The binder covered a mostly helical surface of an SMI1/KNR4 family protein from Aliarcobacter cryaerophilus, where hydrophobic patches lie beside charged side chains. It was a 65-residue minibinder that laid two helices and their connecting loop against the target.

Target sequence: MLPKFNTFLENSDLVKLKSDIALINNGIQKEKSKNILIQKYGNINKLDGAKIDVKNEKLFEYILDFPIISTSTNESKNGYWAKVSEDKYIFFTRKNQYEFLLKDGQFLCVSSEEICKELYELL

Starting binder: QSEASRSFIKSQLQAVQILIKYLRQFEEQAKAQGFGEEFLDDLERRRRQLEDLENELEEEIRRQQ

Predicted starting complex, target first:
Amino acid sequence: MLPKFNTFLENSDLVKLKSDIALINNGIQKEKSKNILIQKYGNINKLDGAKIDVKNEKLFEYILDFPIISTSTNESKNGYWAKVSEDKYIFFTRKNQYEFLLKDGQFLCVSSEEICKELYELL
Amino acid sequence: QSEASRSFIKSQLQAVQILIKYLRQFEEQAKAQGFGEEFLDDLERRRRQLEDLENELEEEIRRQQ
Repeated sequence: MLPKFNTFLENSDLVKLKSDIALINNGIQKEKSKNILIQKYGNINKLDGAKIDVKNEKLFEYILDFPIISTSTNESKNGYWAKVSEDKYIFFTRKNQYEFLLKDGQFLCVSSEEICKELYELL
Repeated sequence: QSEASRSFIKSQLQAVQILIKYLRQFEEQAKAQGFGEEFLDDLERRRRQLEDLENELEEEIRRQQ
């Protein structure tokens, strides 16, 4: 059975989000491990040097081998991230916007519980 | 290295493998439905990045044995 066109796009957006989360979480863990080896014990508080809410910036560059190219809130593109503050990012899908916050060295979904719980479900 | 750390890495690997499977399925469906190259290239790029991560996690599990 082929999924409906809208369901296909919604599912692909969510898989793209989950894929990016896996890459980002791994990048953060690798950076923490590296910092311990050089005896730098502070929390990671910055993931890139990208300009806030500017399209075509390099996101997560400090922790990813290949940075993710940004969109912006006023020209948002589904399947992509915008940086909205130094520690907050939004991932856009056609169904929801997923807000993430870098807090205490963790990259956390800070949208509503209903929206964030979808990240723990299998497709 | 602890058993909890090894168990966590194994669960990450399993999740990554599931995502790779979905990305392959979406690539096939998108091609069959005539999506443009930009959409297909984006899916392929994400799949390739996850395949690299899969290799890293498999290597780390091996090093902890």

All structures and outcomes here came from computation, with nothing measured in an assay. Each candidate was built on the best design so far, called the working design.

## Candidate 1

Relative to the working design, L19->M + F26->I + L43->Q was predicted to bind far worse. Binder L19 had rested on target K18, F26 on target F8, N11, S12 and V15, and L43 on target K16. No reliable pose emerged. Changing three hydrophobic contacts at once may have disrupted the fit.

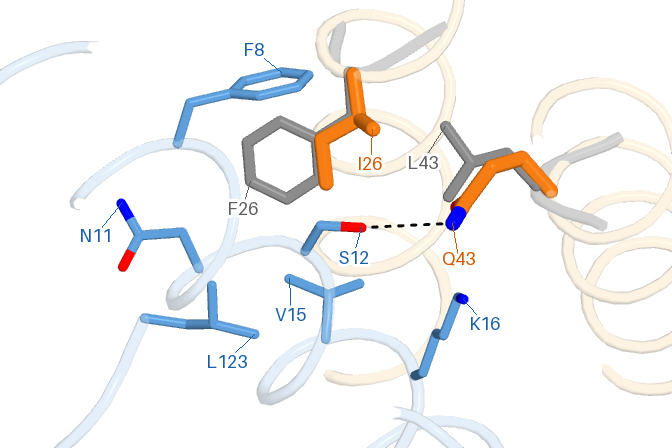
F26->I and L43->Q near target F8, V15 and K16, with old side chains gray, new ones orange and target residues blue. These views use one predicted model apiece and draw its polar contacts as dashes; the text follows the consensus of the predictions, so the two can differ.

## Candidate 2

L19->V + R46->K came out far weaker in the prediction, with no dependable pose. Binder R46, on the second helix, had formed a salt bridge with target D20 and a hydrogen bond to the target's G79 backbone. Lysine keeps the charge but may not serve both partners, while valine shortens the reach toward target K18.

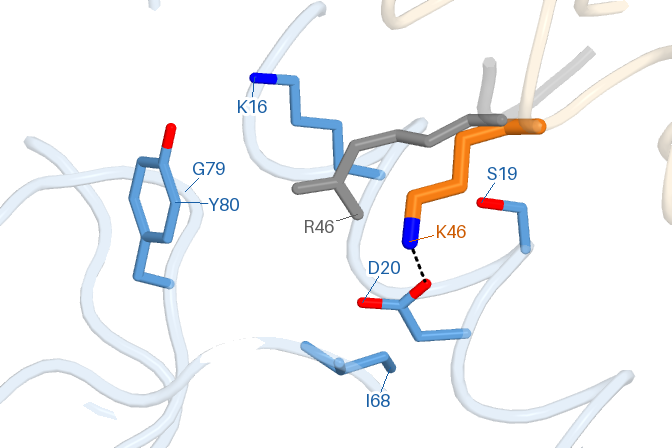
R46->K near target K16, D20 and G79.

## Candidate 3

R46->S + L50->Y sharply lowered the predicted affinity. Serine removed the charge that paired with target D20, and tyrosine put a large ring where leucine had fitted against target S19 and L23. The complex could not be modelled confidently, and either swap could be responsible.

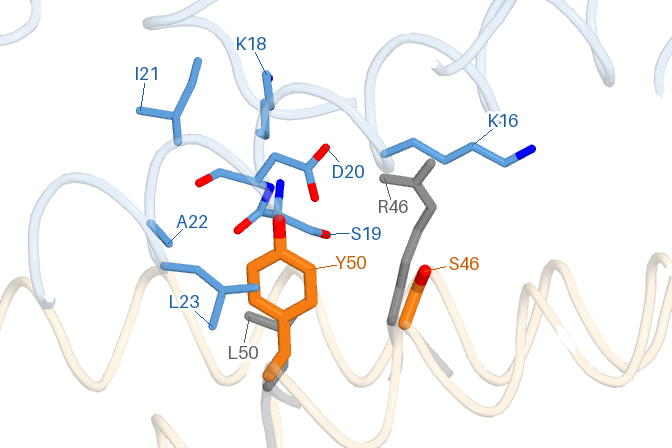
L50->Y and R46->S laid onto the earlier pose, near target S19, D20 and L23.

## Candidate 4

The V16->F + I18->L + F39->L variant was dropped, with much poorer predicted binding. Binder F16 gained contact with target A22 and N26, and binder L18 only grazed target L123. Binder L39 kept target F8 but lost L9, and binder L53 left target A22. The new packing perhaps failed to repay those losses.

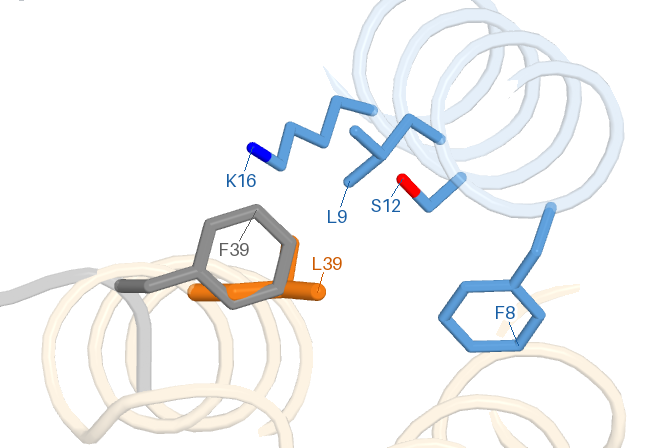
F39->L near target F8 and L9.

## Candidate 5

With Y22->A + D42->S, the binder was expected to hold far more loosely. Binder Y22 had lain against target V15 and L123, hydrogen bonding to the latter's backbone, and D42 had formed a salt bridge with target K16. The small replacements gave up both polar links, and no convincing pose remained.

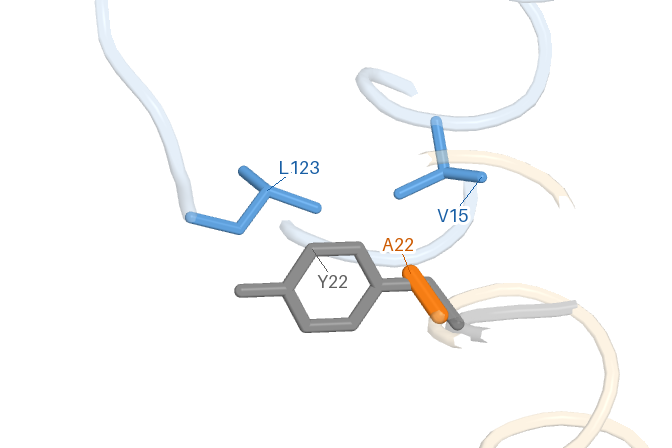
Y22->A laid onto the earlier pose, near target V15 and L123.

## Candidate 6

Against the working design, L19->V + L50->R + L53->F was predicted to bind much worse. The binder took a different pose. V19 moved from target K18 to S12 and V15, while R50 left target S19 and L23 to hydrogen bond with the L123 backbone. F53 had no lasting contact where leucine had covered target A22, L23 and N26. The larger side chains may have suited that patch poorly.

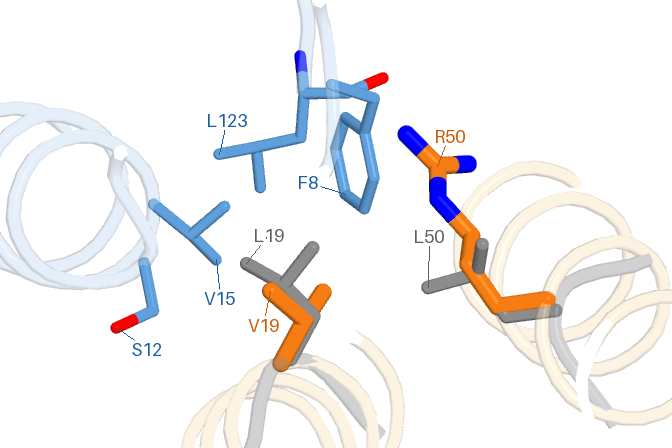
L19->V and L50->R near target S12, V15 and L123, with the old binder laid onto the new pose.

## Candidate 7

The V16->R + F26->M variant was far weaker in the model. Binder R16 settled against target A22, which valine had only brushed, and M26 touched the same four target residues as phenylalanine. These contacts do not explain the drop.

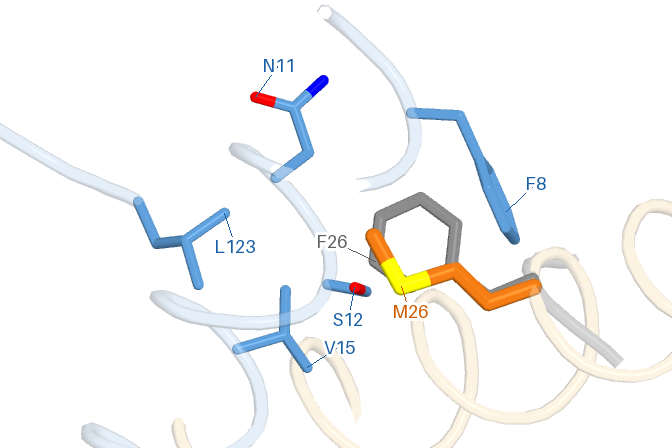
F26->M near target F8, N11, S12 and V15.

## Candidate 8

L19->F + Y22->F cut predicted affinity steeply and left the pose uncertain. Binder position 22 lost the hydroxyl available for bonding to the target's L123 backbone, and position 19 gained a rigid ring that may have been awkward beside target K18. The starting sequence remained the working design.

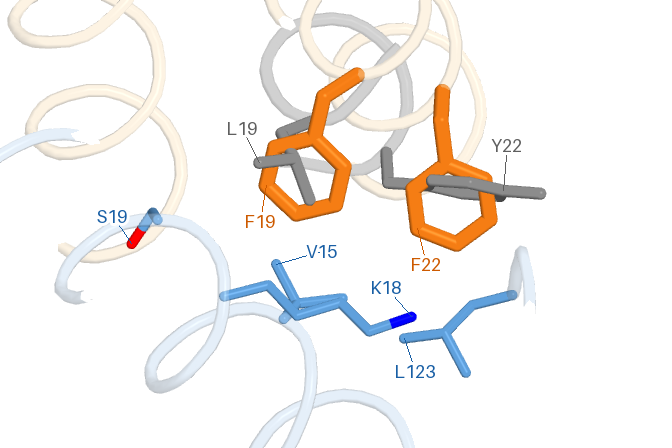
L19->F and Y22->F near target V15, K18 and L123.

## Candidate 9

The A15->I + L43->F variant was kept, with better predicted binding. Binder position 15 made no regular target contact before or after. F43 retained target K16 and added S12, plausibly because its broad ring covered more of that helix. Binder D42 gained packing on target K16 and a hydrogen bond to Y80, and R46 reached target S19, though L53 left target A22. Both swaps entered the working design, so their shares of the gain are unknown.

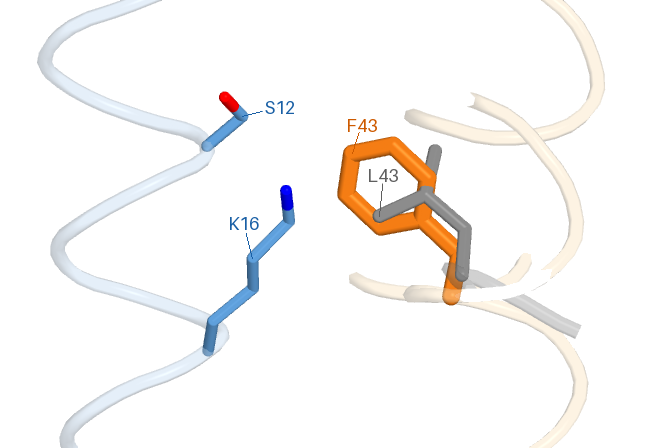
L43->F near target S12 and K16.

## Candidate 10

Once E38->W + R46->N + E56->D was introduced, the modelled binding loosened. Binder N46 hydrogen bonded to target S19 and D20, but lacked arginine's salt bridge and its bonds to the K16 and G79 backbones. The shorter D56 lost the salt bridge with target K30, and W38 found no stable partner. Packing shifted elsewhere, but the lost charge pairs are a plausible cause.

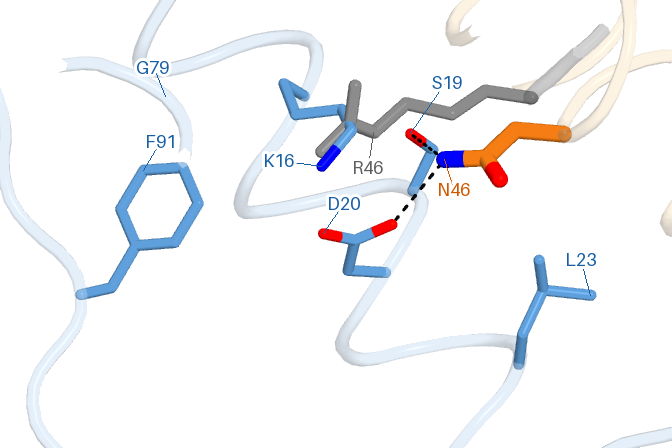
R46->N near target K16, S19, D20 and G79.

## Candidate 11

Compared with the working design, F26->M + Q29->N + L50->K was predicted to bind far worse, without a trustworthy pose. Binder F26 and Q29 had both leaned on target F8, so two of its partners changed together. Lysine also brought a charge beside hydrophobic target L23, which may have been costly.

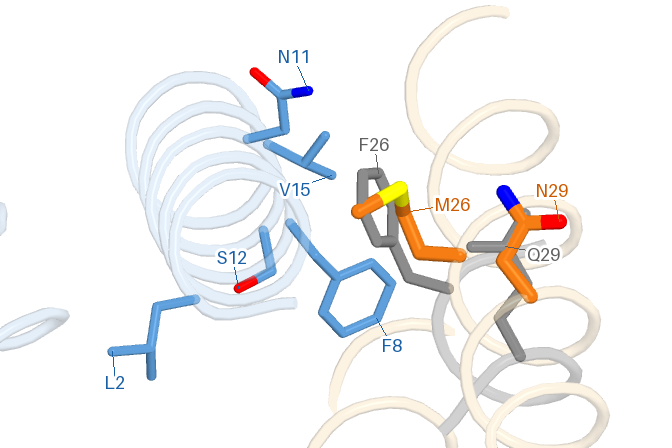
F26->M and Q29->N near target F8, N11 and V15.

## Candidate 12

The F8->I + Y22->A + F26->L variant bound more tightly in the prediction and became the working design. Binder position 8 stayed clear of the target. A22 kept target V15 but gave up L123, and L26 kept target F8, S12 and V15 but lost N11. Smaller side chains may have let the first helix sit more comfortably, though the contacts alone do not explain the gain. Y22->A had also appeared in candidate 5, so that loss may have owed more to D42->S or to the surrounding sequence.

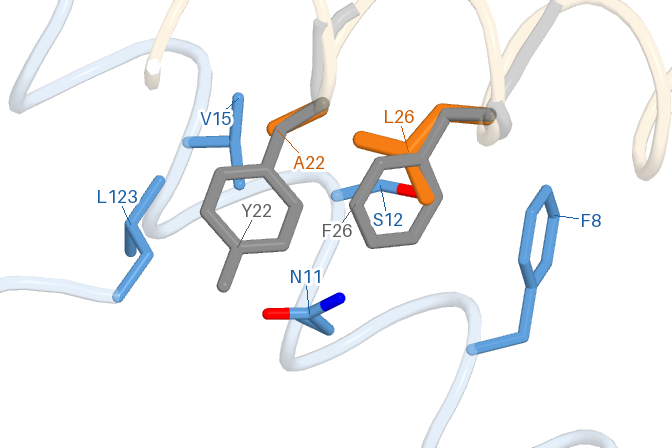
F26->L and Y22->A near target F8, V15 and L123.

## Candidate 13

Q25->K + D52->R + E59->A left predicted affinity about the same. None of the three binder positions had been in steady contact with the target. R52 now reached target F66, but this extra packing brought no evident benefit, and the swaps were not kept.

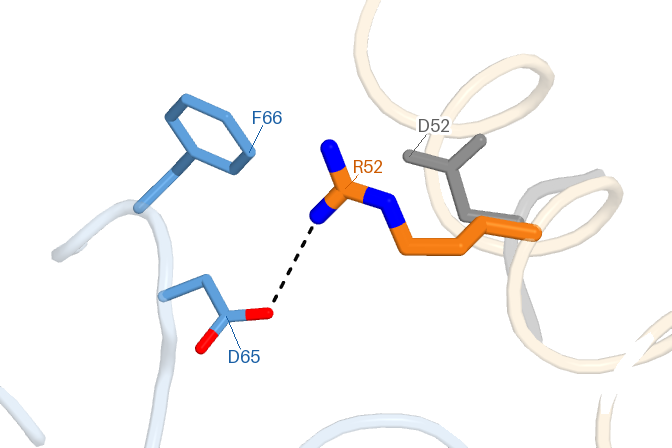
D52->R near target D65 and F66.

## Candidate 14

The L23->A + R46->D variant was set aside, with far worse predicted binding. Binder A23 scarcely reached target V15, and binder A22 lost it too. D46 gave up arginine's links to target D20 and G79 and paired with target K16, while binder D42 lost its own bridge to that lysine. An acid near D20, competing for K16, probably suited the site poorly.

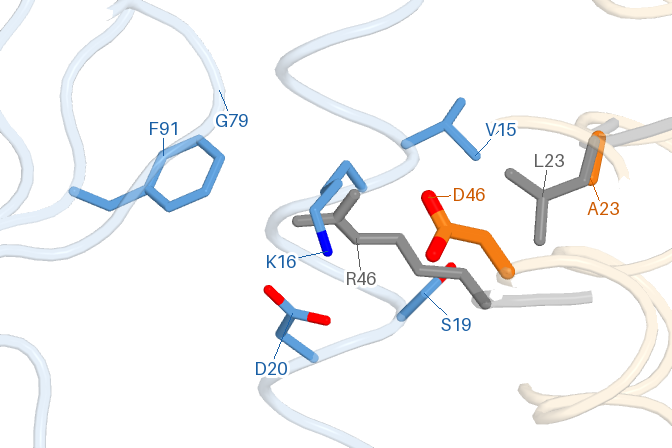
R46->D and L23->A near target V15, K16, D20 and G79.

## Candidate 15

With L19->I + L23->G + R45->W in place, the binder was expected to hold more loosely. Binder I19 added target S19 and W45 reached target F66, but G23 hardly met target V15. Binder A22 also left V15, and R46 lost both hydrogen bonds to the target backbone. Glycine removes packing and tends to destabilize helices, which may have outweighed the additions.

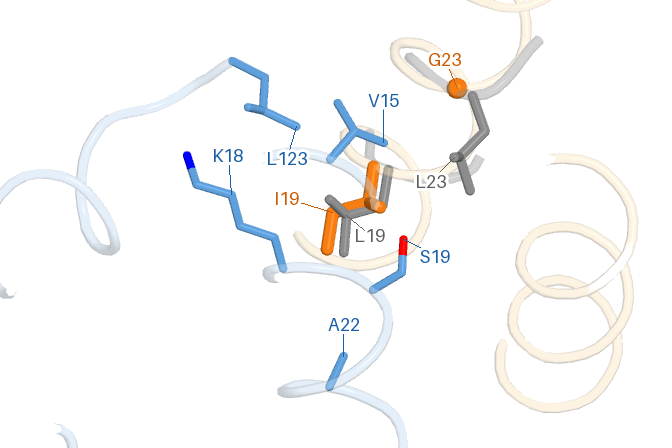
L19->I and L23->G near target V15, K18 and S19.

## Candidate 16

Relative to the working design, R24->A + Q49->A was predicted to bind about equally well. Binder position 24 had no steady target contact either way. A49 kept target L23 and lost F66, again suggesting that F66 contributed little. The working design stayed unchanged.

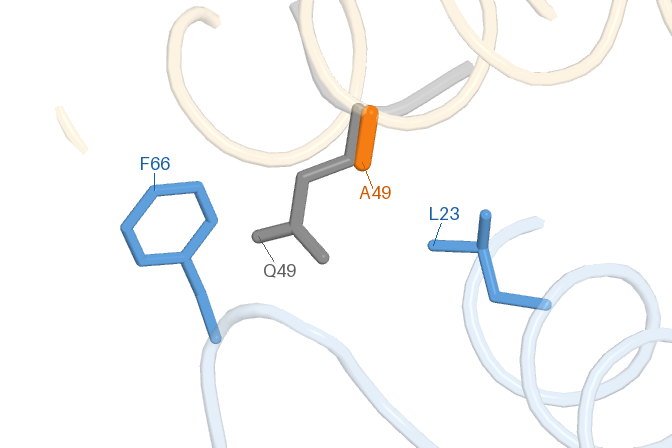
Q49->A near target L23 and F66.

## What this target wants

The best design was candidate 12, carrying F8->I + A15->I + Y22->A + F26->L + L43->F. It had a confidently modelled interface and better predicted binding than the start.

Final binder: QSEASRSIIKSQLQIVQILIKALRQLEEQAKAQGFGEEFLDDFERRRRQLEDLENELEEEIRRQQ

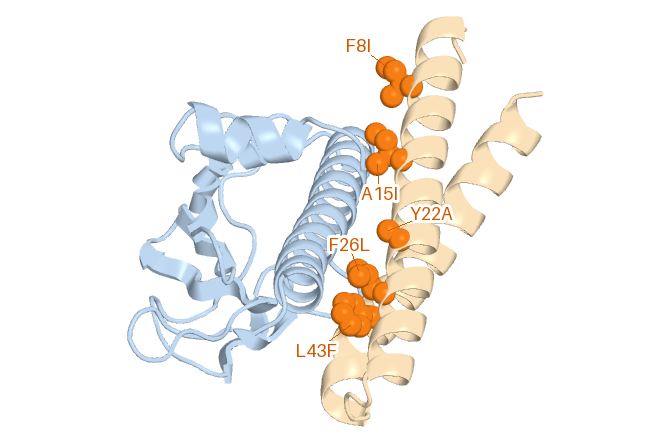
The final complex, with the target pale blue, the binder pale orange and side chains changed from the start as orange spheres.

The predictions favor hydrophobic cover along the target's helical face, although the swaps came in groups, so individual preferences remain inferences. Binder L26, F35 and F39 gathered around target F8, and A22, L23 and L26 covered target V15. Phenylalanine at binder 43 suited target S12 and K16. Leucines fitted at binder 19, 50 and 53, against target K18, S19, L23 and N26.

The favored polar arrangement places arginine at binder 46, reaching target D20 and the K16 and G79 backbones. Aspartate at binder 42 pairs with target K16 and Y80, and glutamate at 56 with target K30.

The predictions argue against replacing binder R46 or L19, shrinking L23, or putting a charge or large ring at 50, since every candidate that did so lost ground. Binder 22 and 49 could be small, and reaching for target F66 showed no predicted benefit.